Nanobody variants against a RidA family protein

The target is a RidA family protein from a Chloroflexota bacterium: MSQKVAISTNRAAAPIGPYSQGVRWDRLIFTASVPTSNPAHGAAPEGDVRAATRNALENIKAIVEAGGSSLDQVLKVTLYIRDMADFATINEVYTQYFANEPRPARSLVTVPAARSPVSFDAIAYVPE

The starting nanobody, numbered sequentially like the target, was: EVQLVESGGGLVQAGGSLRLSCVASGIDVEDSDLAWYRQPPGNERDWVATIIDDFKMYADSVKGRFTVSRDNAKNTLYLQMNSLEPEDTATYYCWDYESVIWGQGTLVTVSS

Predicted complex (target, then binder):
């Protein structure tokens, strides 16, 4: 139980480099940052921040579920935003995915050079 | 509609070389984040190489032997494979990160 284990699922976007979609150690799950495309929905249409956010959160959901957890067990989210003008729209979608109290702790980071309007990573726990 | 079509696979002896091609339509390879994956018989798909803008990245198992490149005029991604080993036997796929589209694959068999 002291070894980290890679999480891999075909329900989330495949990696584009030398990293895992997520890593589980004991009962903690750490996800990579995720793109705005998802195997079930494809790419978000250009300019559709709502669809982009939904797809990114579906990637997070798939990874944490593959690790044996759920969105209700997410402890921390880092939110990456390209343009703060999109924040209200991203937040509306976000609250649909993290509706239950207590919501995860959250950090917000702006990334003006990003190719995608939004990304996330997450830390979750696996219940006993 | 995005389509990726791999070609150039075949049977080759160890130490030999092959060049794989991936012809794209519905995207521009110049502006795309593209990768090569391979699936050895009976195994999961493994990441092989990625090209993003001018940057190229390789899995440790292929570094120094494989080279990824593209020809924007032909809208084609390439994988040059040199010093092939039996462990390189796999179906090779190109993959577009943004559309999450895979090609159909091209089989490479390396005999000892």
């Amino acid at each position: 139980m002291s070894q980290k284990v890679a999480i891999s699922t075909n329900r989330a976007a495949a990696p584009i480099g030398p990293y895992s979609q997520g890593v589980r150690w004991d009962r903690l799950i750490f996800t990579a940052s995720v793109p705005t495309s998802n195997p079930a929905h494809g790419a978000a249409p250009e300019g559709d921040v709502r669809a982009a956010t939904r797809n990114a959160l579906e990637n997070i959901k798939a990874i944490v579920e593959a690790g044996g957890s759920s969105l209700d067990q997410v402890l921390k989210v880092t939110l990456y935003i390209r343009d703060m003008a999109d924040f209200a729209t991203i937040n509306e979608v976000y609250t649909q995915y993290f509706a239950n109290e207590p919501r995860p702790a959250r950090s917000l980071v702006t990334v003006p050079a990003a190719r995608s309007p939004v990304s996330f990573d997450a830390i979750a726990y696996v219940p006993e | 509609e995005v389509q990726l079509v791999e070609s150039g696979g075949g049977l080759v002896q160890a130490g030999g070389s092959l060049r794989l091609s991936c012809v794209a339509s519905g995207i521009d390879v110049e502006d795309s984040d593209l990768a090569w994956y391979r699936q050895p018989p009976g195994n999961e798909r493994d990441w092989v190489a990625t090209i993003i803008d001018d940057f190229k990245m390789y899995a440790d198992s292929v570094k120094g032997r494989f080279t990824v490149s593209r020809d924007n005029a032909k809208n084609t991604l390439y994988l040059q494979m040199n010093s092939l080993e039996p462990e390189d036997t796999a179906t090779y796929y190109c993959w577009d990160y943004e559309s999450v589209i895979w090609g159909q694959g091209t089989l490479v068999t390396v005999s000892s």

All structures and binding effects here came from computation rather than measurement.

The first variant combined I52H in CDR2 with Y97H in CDR3, and it ranked far lower than the starting design, which stayed the template (the best design so far). The binder's Ile52 had grazed the target's Ile16 and Arg115, while Tyr97 had packed against target Ile16 and Pro35 and made a backbone hydrogen bond to Ser37. The variant had no reliable pose, so neither histidine could be singled out.

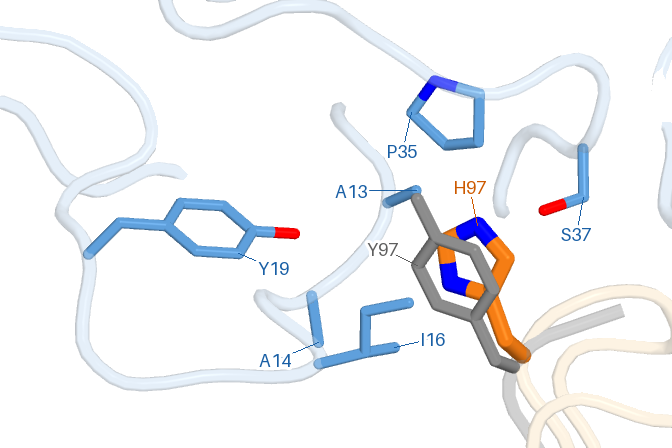
Y97H near target Ala14, Ile16, Pro35 and Ser37, with the old side chain gray, the new one orange and the target's residues blue. Here and below, any dashes link polar atoms that lie close in one sampled model; the text counts only contacts that most of the models share.

With T50N in CDR2, predicted binding was much weaker. The binder's Thr50 had both hydrogen-bonded to the backbone of target Ile16 and packed against that residue, and with asparagine no convincing complex emerged. Asparagine can form hydrogen bonds too, so threonine's particular shape and hydroxyl placement probably mattered.

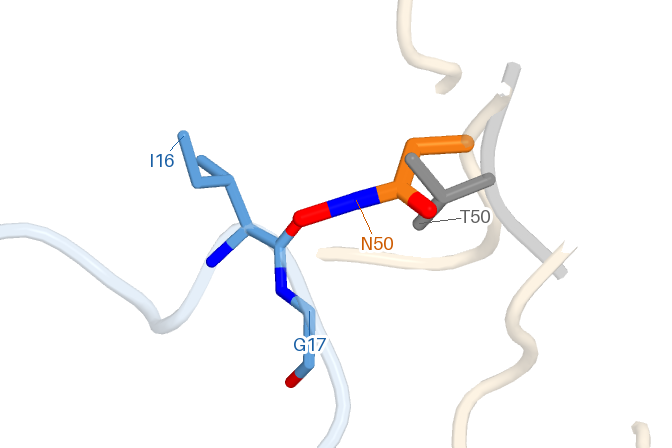
T50N beside target Ile16 and Gly17.

V100A in CDR3 ranked higher and became the template. The binder's Val100 had rested against target Ser37 and Gly42, whereas alanine only brushed Ser37 and Asn38. Since less contact was preferred, a small side chain may have let CDR3 settle more comfortably against this target loop.

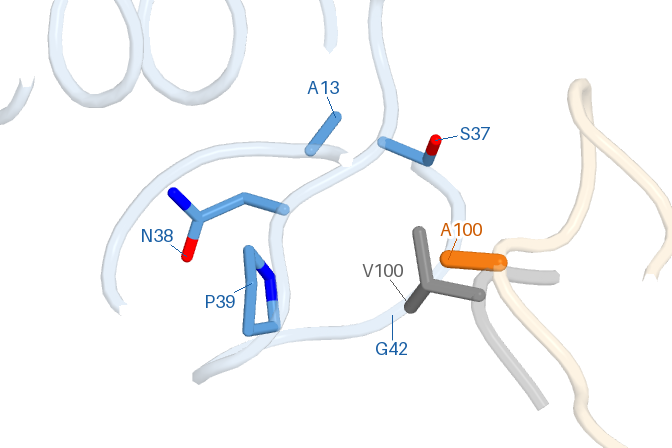
V100A with target Ser37, Asn38, Pro39 and Gly42.

Pairing A35L in CDR1 with A100H gave a variant that was far inferior by the score. The binder's Ala35 had lightly touched target Ile16, and Ala100 had done the same at Ser37 and Asn38. No dependable pose remained, perhaps because one or both larger side chains lacked room.

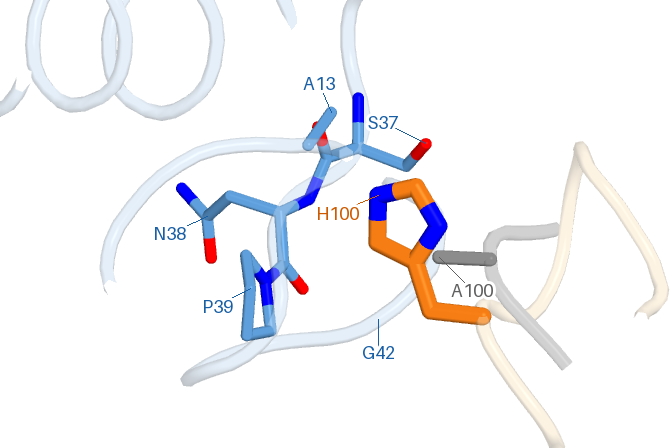
A100H with target Ser37, Asn38, Pro39 and Gly42.

L34V in CDR1 together with S99P in CDR3 was predicted to bind worse. Binder position 34 skimmed target Ile16 either way. Proline packed against target Ala43, which serine had only grazed, and the binder's Glu98 gained packing with Pro35 and hydrogen bonds to Thr36, while its Trp47 lost contact with Ile16. Proline may have constrained CDR3 unfavorably, though the valine could also have been responsible.

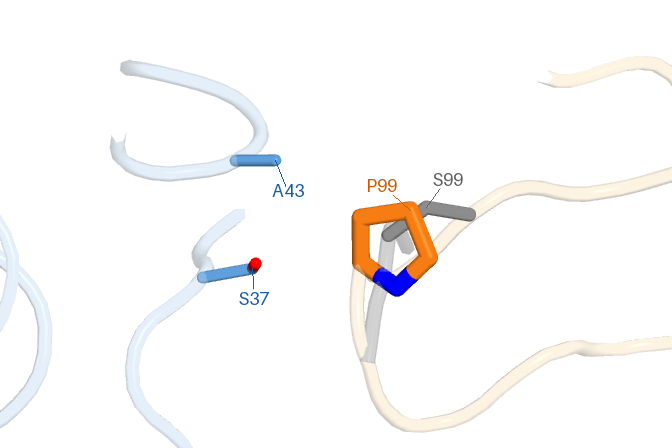
S99P near target Ser37 and Ala43.

T50V and the CDR3 edit W95I, made together, ranked much lower. Valine resembles threonine in shape but lacks the hydroxyl to bond with the backbone of target Ile16. Isoleucine offers far less surface than the binder's Trp95, which had lain against target Ala14 and Ile16. Either loss could explain why no trustworthy pose was found.

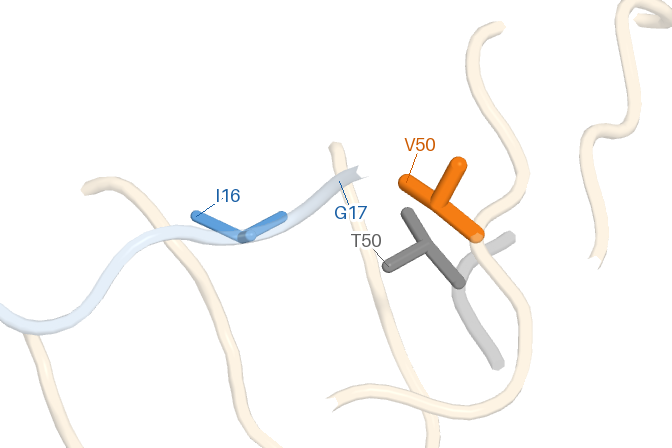
T50V beside target Ile16 and Gly17.

For Y97H with E98N, both in CDR3, predicted binding was stronger, and this became the template. The binder's His97 kept tyrosine's contacts with target Ile16, Pro35 and Ser37 and added a hydrogen bond to the backbone of Ala14. Asn98 gave up glutamate's hydrogen bond to target Ser116 and only skimmed Ser37 and Ala43. The binder's Ile52 and Ala100 packed more closely, while Asp33 and Trp47 lost some packing.

The new hydrogen bond was a plausible source of the gain, but neither edit was tested alone. Histidine was evidently acceptable at 97 in this setting, which cast suspicion on I52H in the first variant.

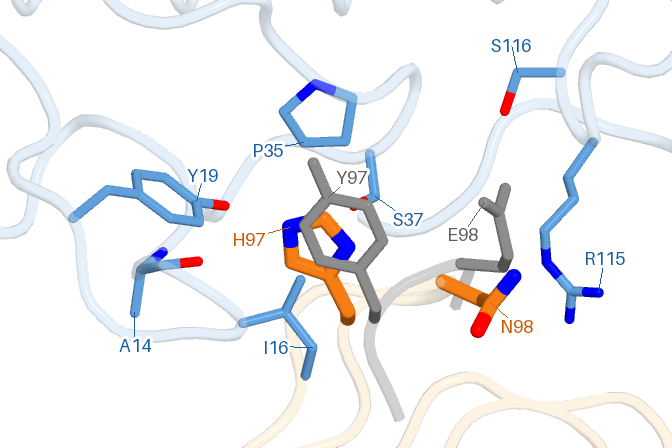
Y97H and E98N with target Ala14, Ile16, Pro35, Ser37 and Ser116.

The combination of H97I and A100M was predicted to bind far more weakly. Isoleucine has no polar side-chain atoms to replace the bond from the binder's His97 to target Ala14. Methionine put a long chain where Ala100 now sat against target Ser37, Asn38 and Pro39. The complex could not be placed reliably, leaving both explanations open.

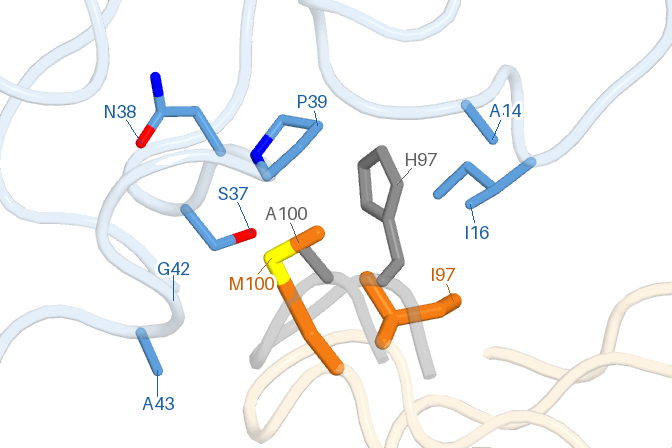
H97I and A100M with target Ala14, Ile16, Ser37, Asn38 and Pro39.

I52Y on its own ranked far lower. The binder's Ile52 had packed against target Ile16, but tyrosine merely grazed Arg115. Binder Asp33 regained packing with Arg115, and Trp95 lost its contact with Ala13. The aromatic ring apparently could not reproduce the fit between the two isoleucines.

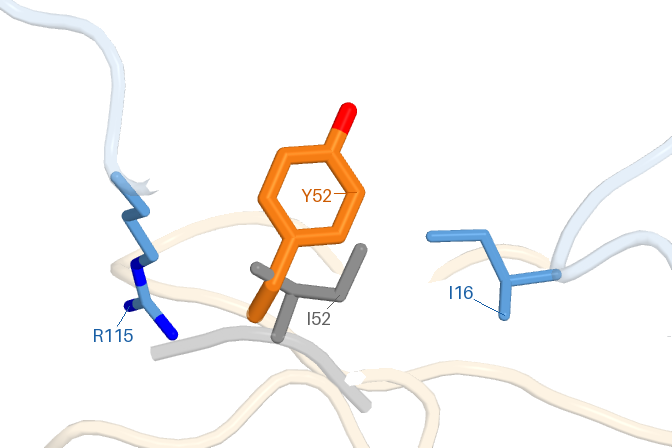
I52Y near target Ile16 and Arg115.

When N98T was combined with A100Y, predicted binding was much weaker. Binder position 98 stayed at the fringe of target Ser37 and Ala43. Tyr100 kept alanine's contacts, reached target Ala13 and Gly42, and hydrogen-bonded to the backbone of Ala14. However, the binder's Trp95 lost Ala13 and Ile52 lost Ile16, although Trp47 and Trp95 picked up Ile16. The large ring may have won its contacts by displacing better ones.

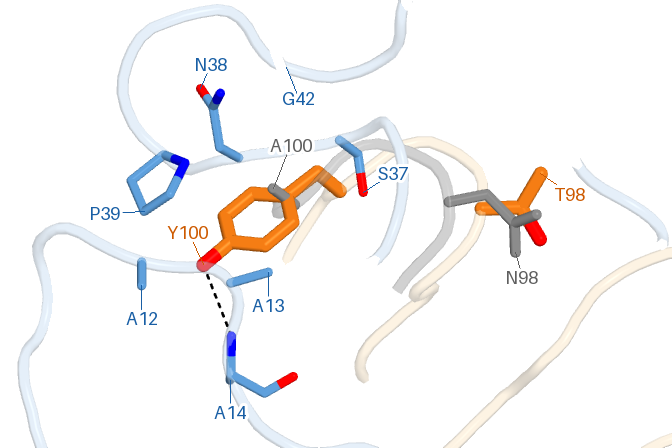
N98T and A100Y with target Ala13, Ala14, Ser37, Asn38, Pro39 and Gly42.

The variant carrying I52T and S99K was far inferior by the score and had no credible pose. Threonine reduced the hydrophobic surface that binder position 52 offered to target Ile16. Lysine added length and charge where Ser99 had lightly touched target Ser37, Gly42 and Ala43. Their effects could not be separated.

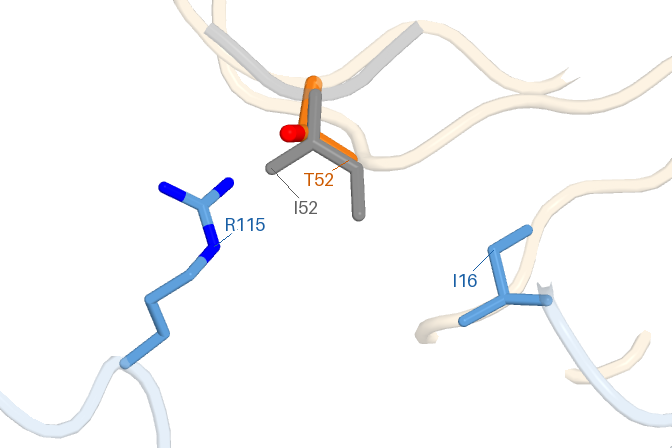
I52T near target Ile16 and Arg115, with the variant laid onto the earlier design's pose.

Two CDR1 edits, S32G and A35T, ranked much lower, again without a reliable complex. The binder's Ser32 had only brushed target Arg115, and Ala35 had only brushed Ile16, so lost contacts explained little. Glycine might have loosened the loop, or threonine might have crowded position 35.

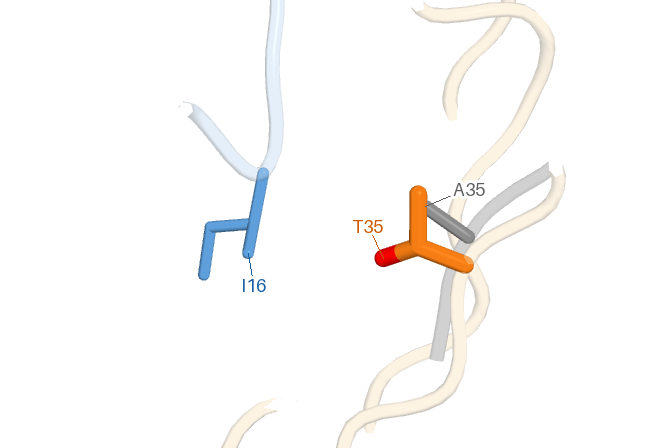
A35T beside target Ile16.

D33R in CDR1 plus N98Q was predicted to bind far worse. The binder's Asp33 had formed a salt bridge with target Arg115. Arginine packed against target Ile16 but brought a positive charge close to Arg115, making repulsion the likeliest cause. Gln98 touched the target as lightly as asparagine had, and the binder's Ala100 lost its packing with Ser37.

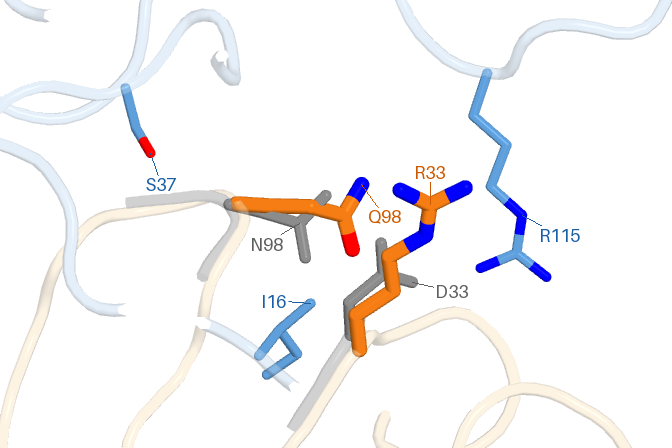
D33R and N98Q with target Ile16, Ser37 and Arg115.

With S99T and A100V, predicted binding was much weaker. The binder's Thr99 packed against target Ala43, Asn98 gained a backbone hydrogen bond to Ser37, and Val100 reached Ala13 and Gly42 while losing Pro39. Meanwhile binder Ile52 lost Ile16 and Trp95 lost Ala13. The result agreed with the earlier preference for alanine over valine, although threonine may have contributed.

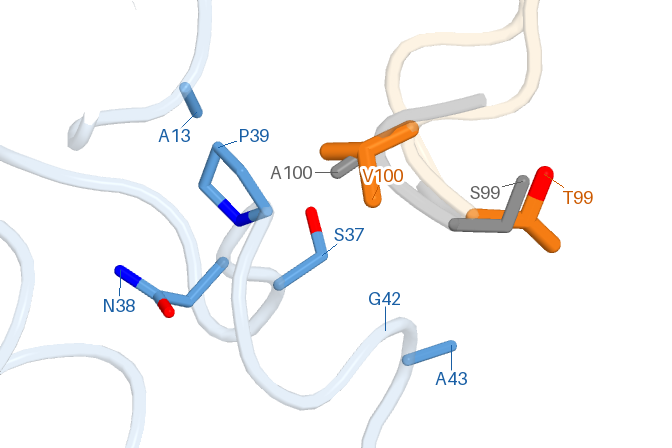
S99T and A100V with target Ala13, Ser37, Asn38, Gly42 and Ala43.

S99Y alongside A100I ranked far lower. The binder's Tyr99 leaned on target Ala43 and Ile100 extended to Ala13, while Trp95 lost Ala13 and the framework residue Trp102 lost Ala14. As with tyrosine and valine at 100, a larger residue touched Ala13 and Trp95 no longer did, which suggested competition for that space.

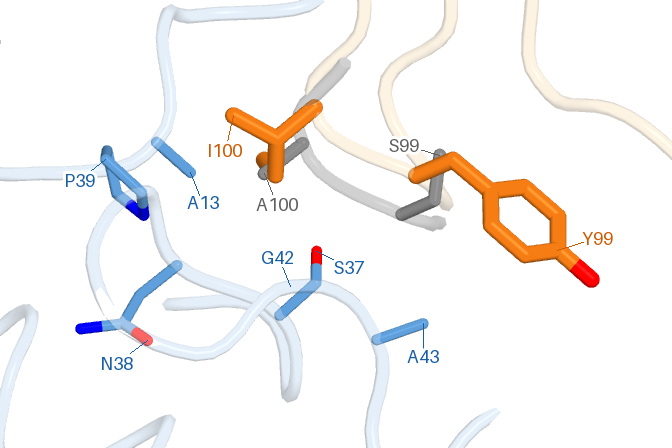
S99Y and A100I with target Ala13, Ser37, Asn38, Pro39 and Ala43.

K56T in CDR2 left predicted binding about the same, and the template was kept. Neither lysine nor threonine made lasting contact with the target, which fitted the lack of effect.

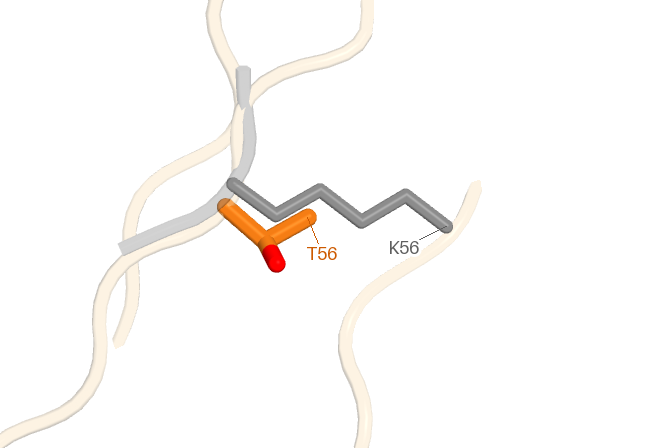
K56T, with no target residue close enough to be drawn.

K56T together with S99N was predicted to bind more tightly and became the template. The binder's Thr56 remained out of contact, and Asn99 skimmed target Ser37, Gly42 and Ala43 just as serine had. Packing with target Ile16 passed from binder Ile52 to Trp47. Because K56T alone was neutral, the gain probably came from S99N or the pairing, though the contacts did not show why.

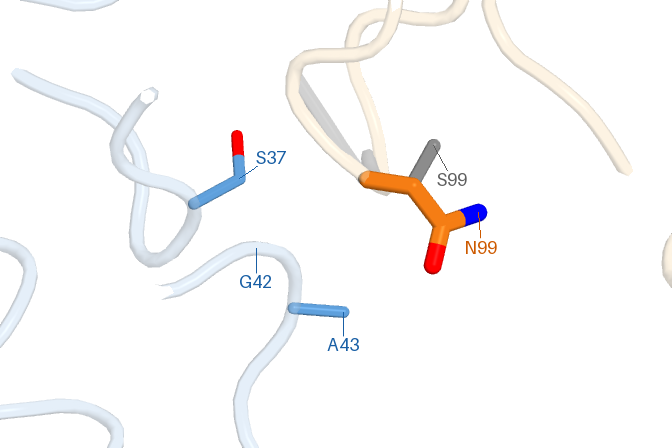
S99N near target Ser37, Gly42 and Ala43.

T50I with N98Q was far inferior by the score. The binder's Ile50 packed against target Ile16 and Gly17 but lost threonine's hydrogen bond to the Ile16 backbone. Binder Gln98 gained a backbone hydrogen bond to Ser37 and Met57 reached Pro18, while Trp47 lost Ile16. Extra packing seemed a poor substitute for the hydroxyl, although N98Q, present in two losing variants, could not be cleared.

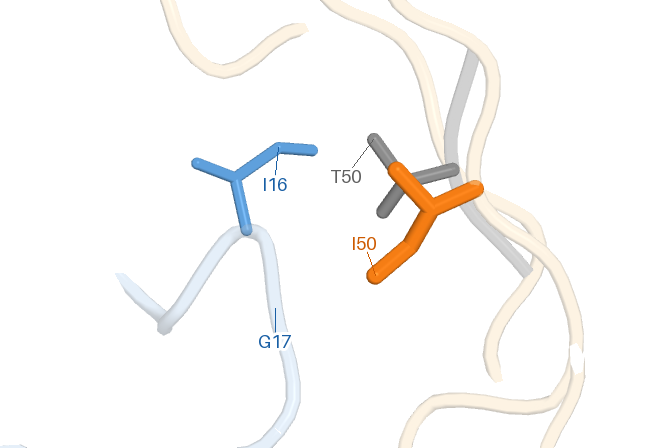
T50I beside target Ile16 and Gly17.

The best design overall carried K56T, Y97H, E98N, S99N and V100A. It ranked far higher than the start and had a confidently predicted interface. Its sequence was: EVQLVESGGGLVQAGGSLRLSCVASGIDVEDSDLAWYRQPPGNERDWVATIIDDFTMYADSVKGRFTVSRDNAKNTLYLQMNSLEPEDTATYYCWDHNNAIWGQGTLVTVSS

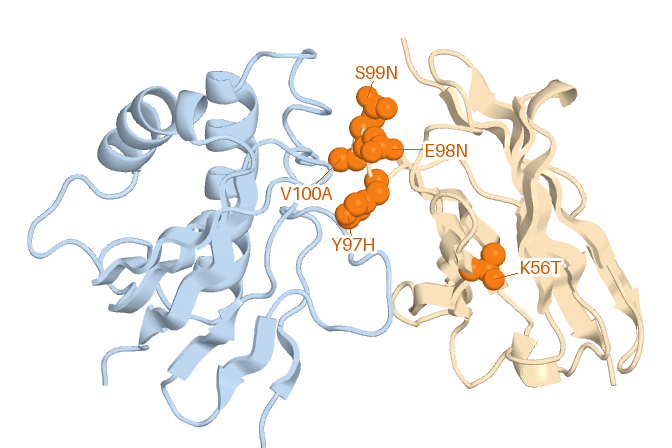
The final complex, with the target pale blue, the binder pale orange and side chains that differ from the start as orange spheres.

The predictions favored a binder that gripped the target's Ala13 to Pro18 loop with aromatic packing and hydrogen bonds to its backbone. Binder Trp95 and Trp102 covered Ala14, and the framework's Trp47 covered Ile16 to Pro18. Tyr37, Thr50 and His97 bonded to the backbones of target Pro15, Ile16 and Ala14 respectively, with His97 also reaching Pro35 and Ser37. Acidic side chains at binder positions 33 and 53 paired with target Arg115.

Against the target's Ser37 to Ala43 loop, the predictions favored alanine at binder position 100, with asparagines at 98 and 99 making little contact. They argued against replacing Thr50 or Ile52, putting a positive charge at 33, or enlarging 35 or 100, though much of that evidence came from paired edits. Added contacts often accompanied weaker predicted binding, especially when the existing grip on the target's Ala13 to Ile16 stretch was disturbed.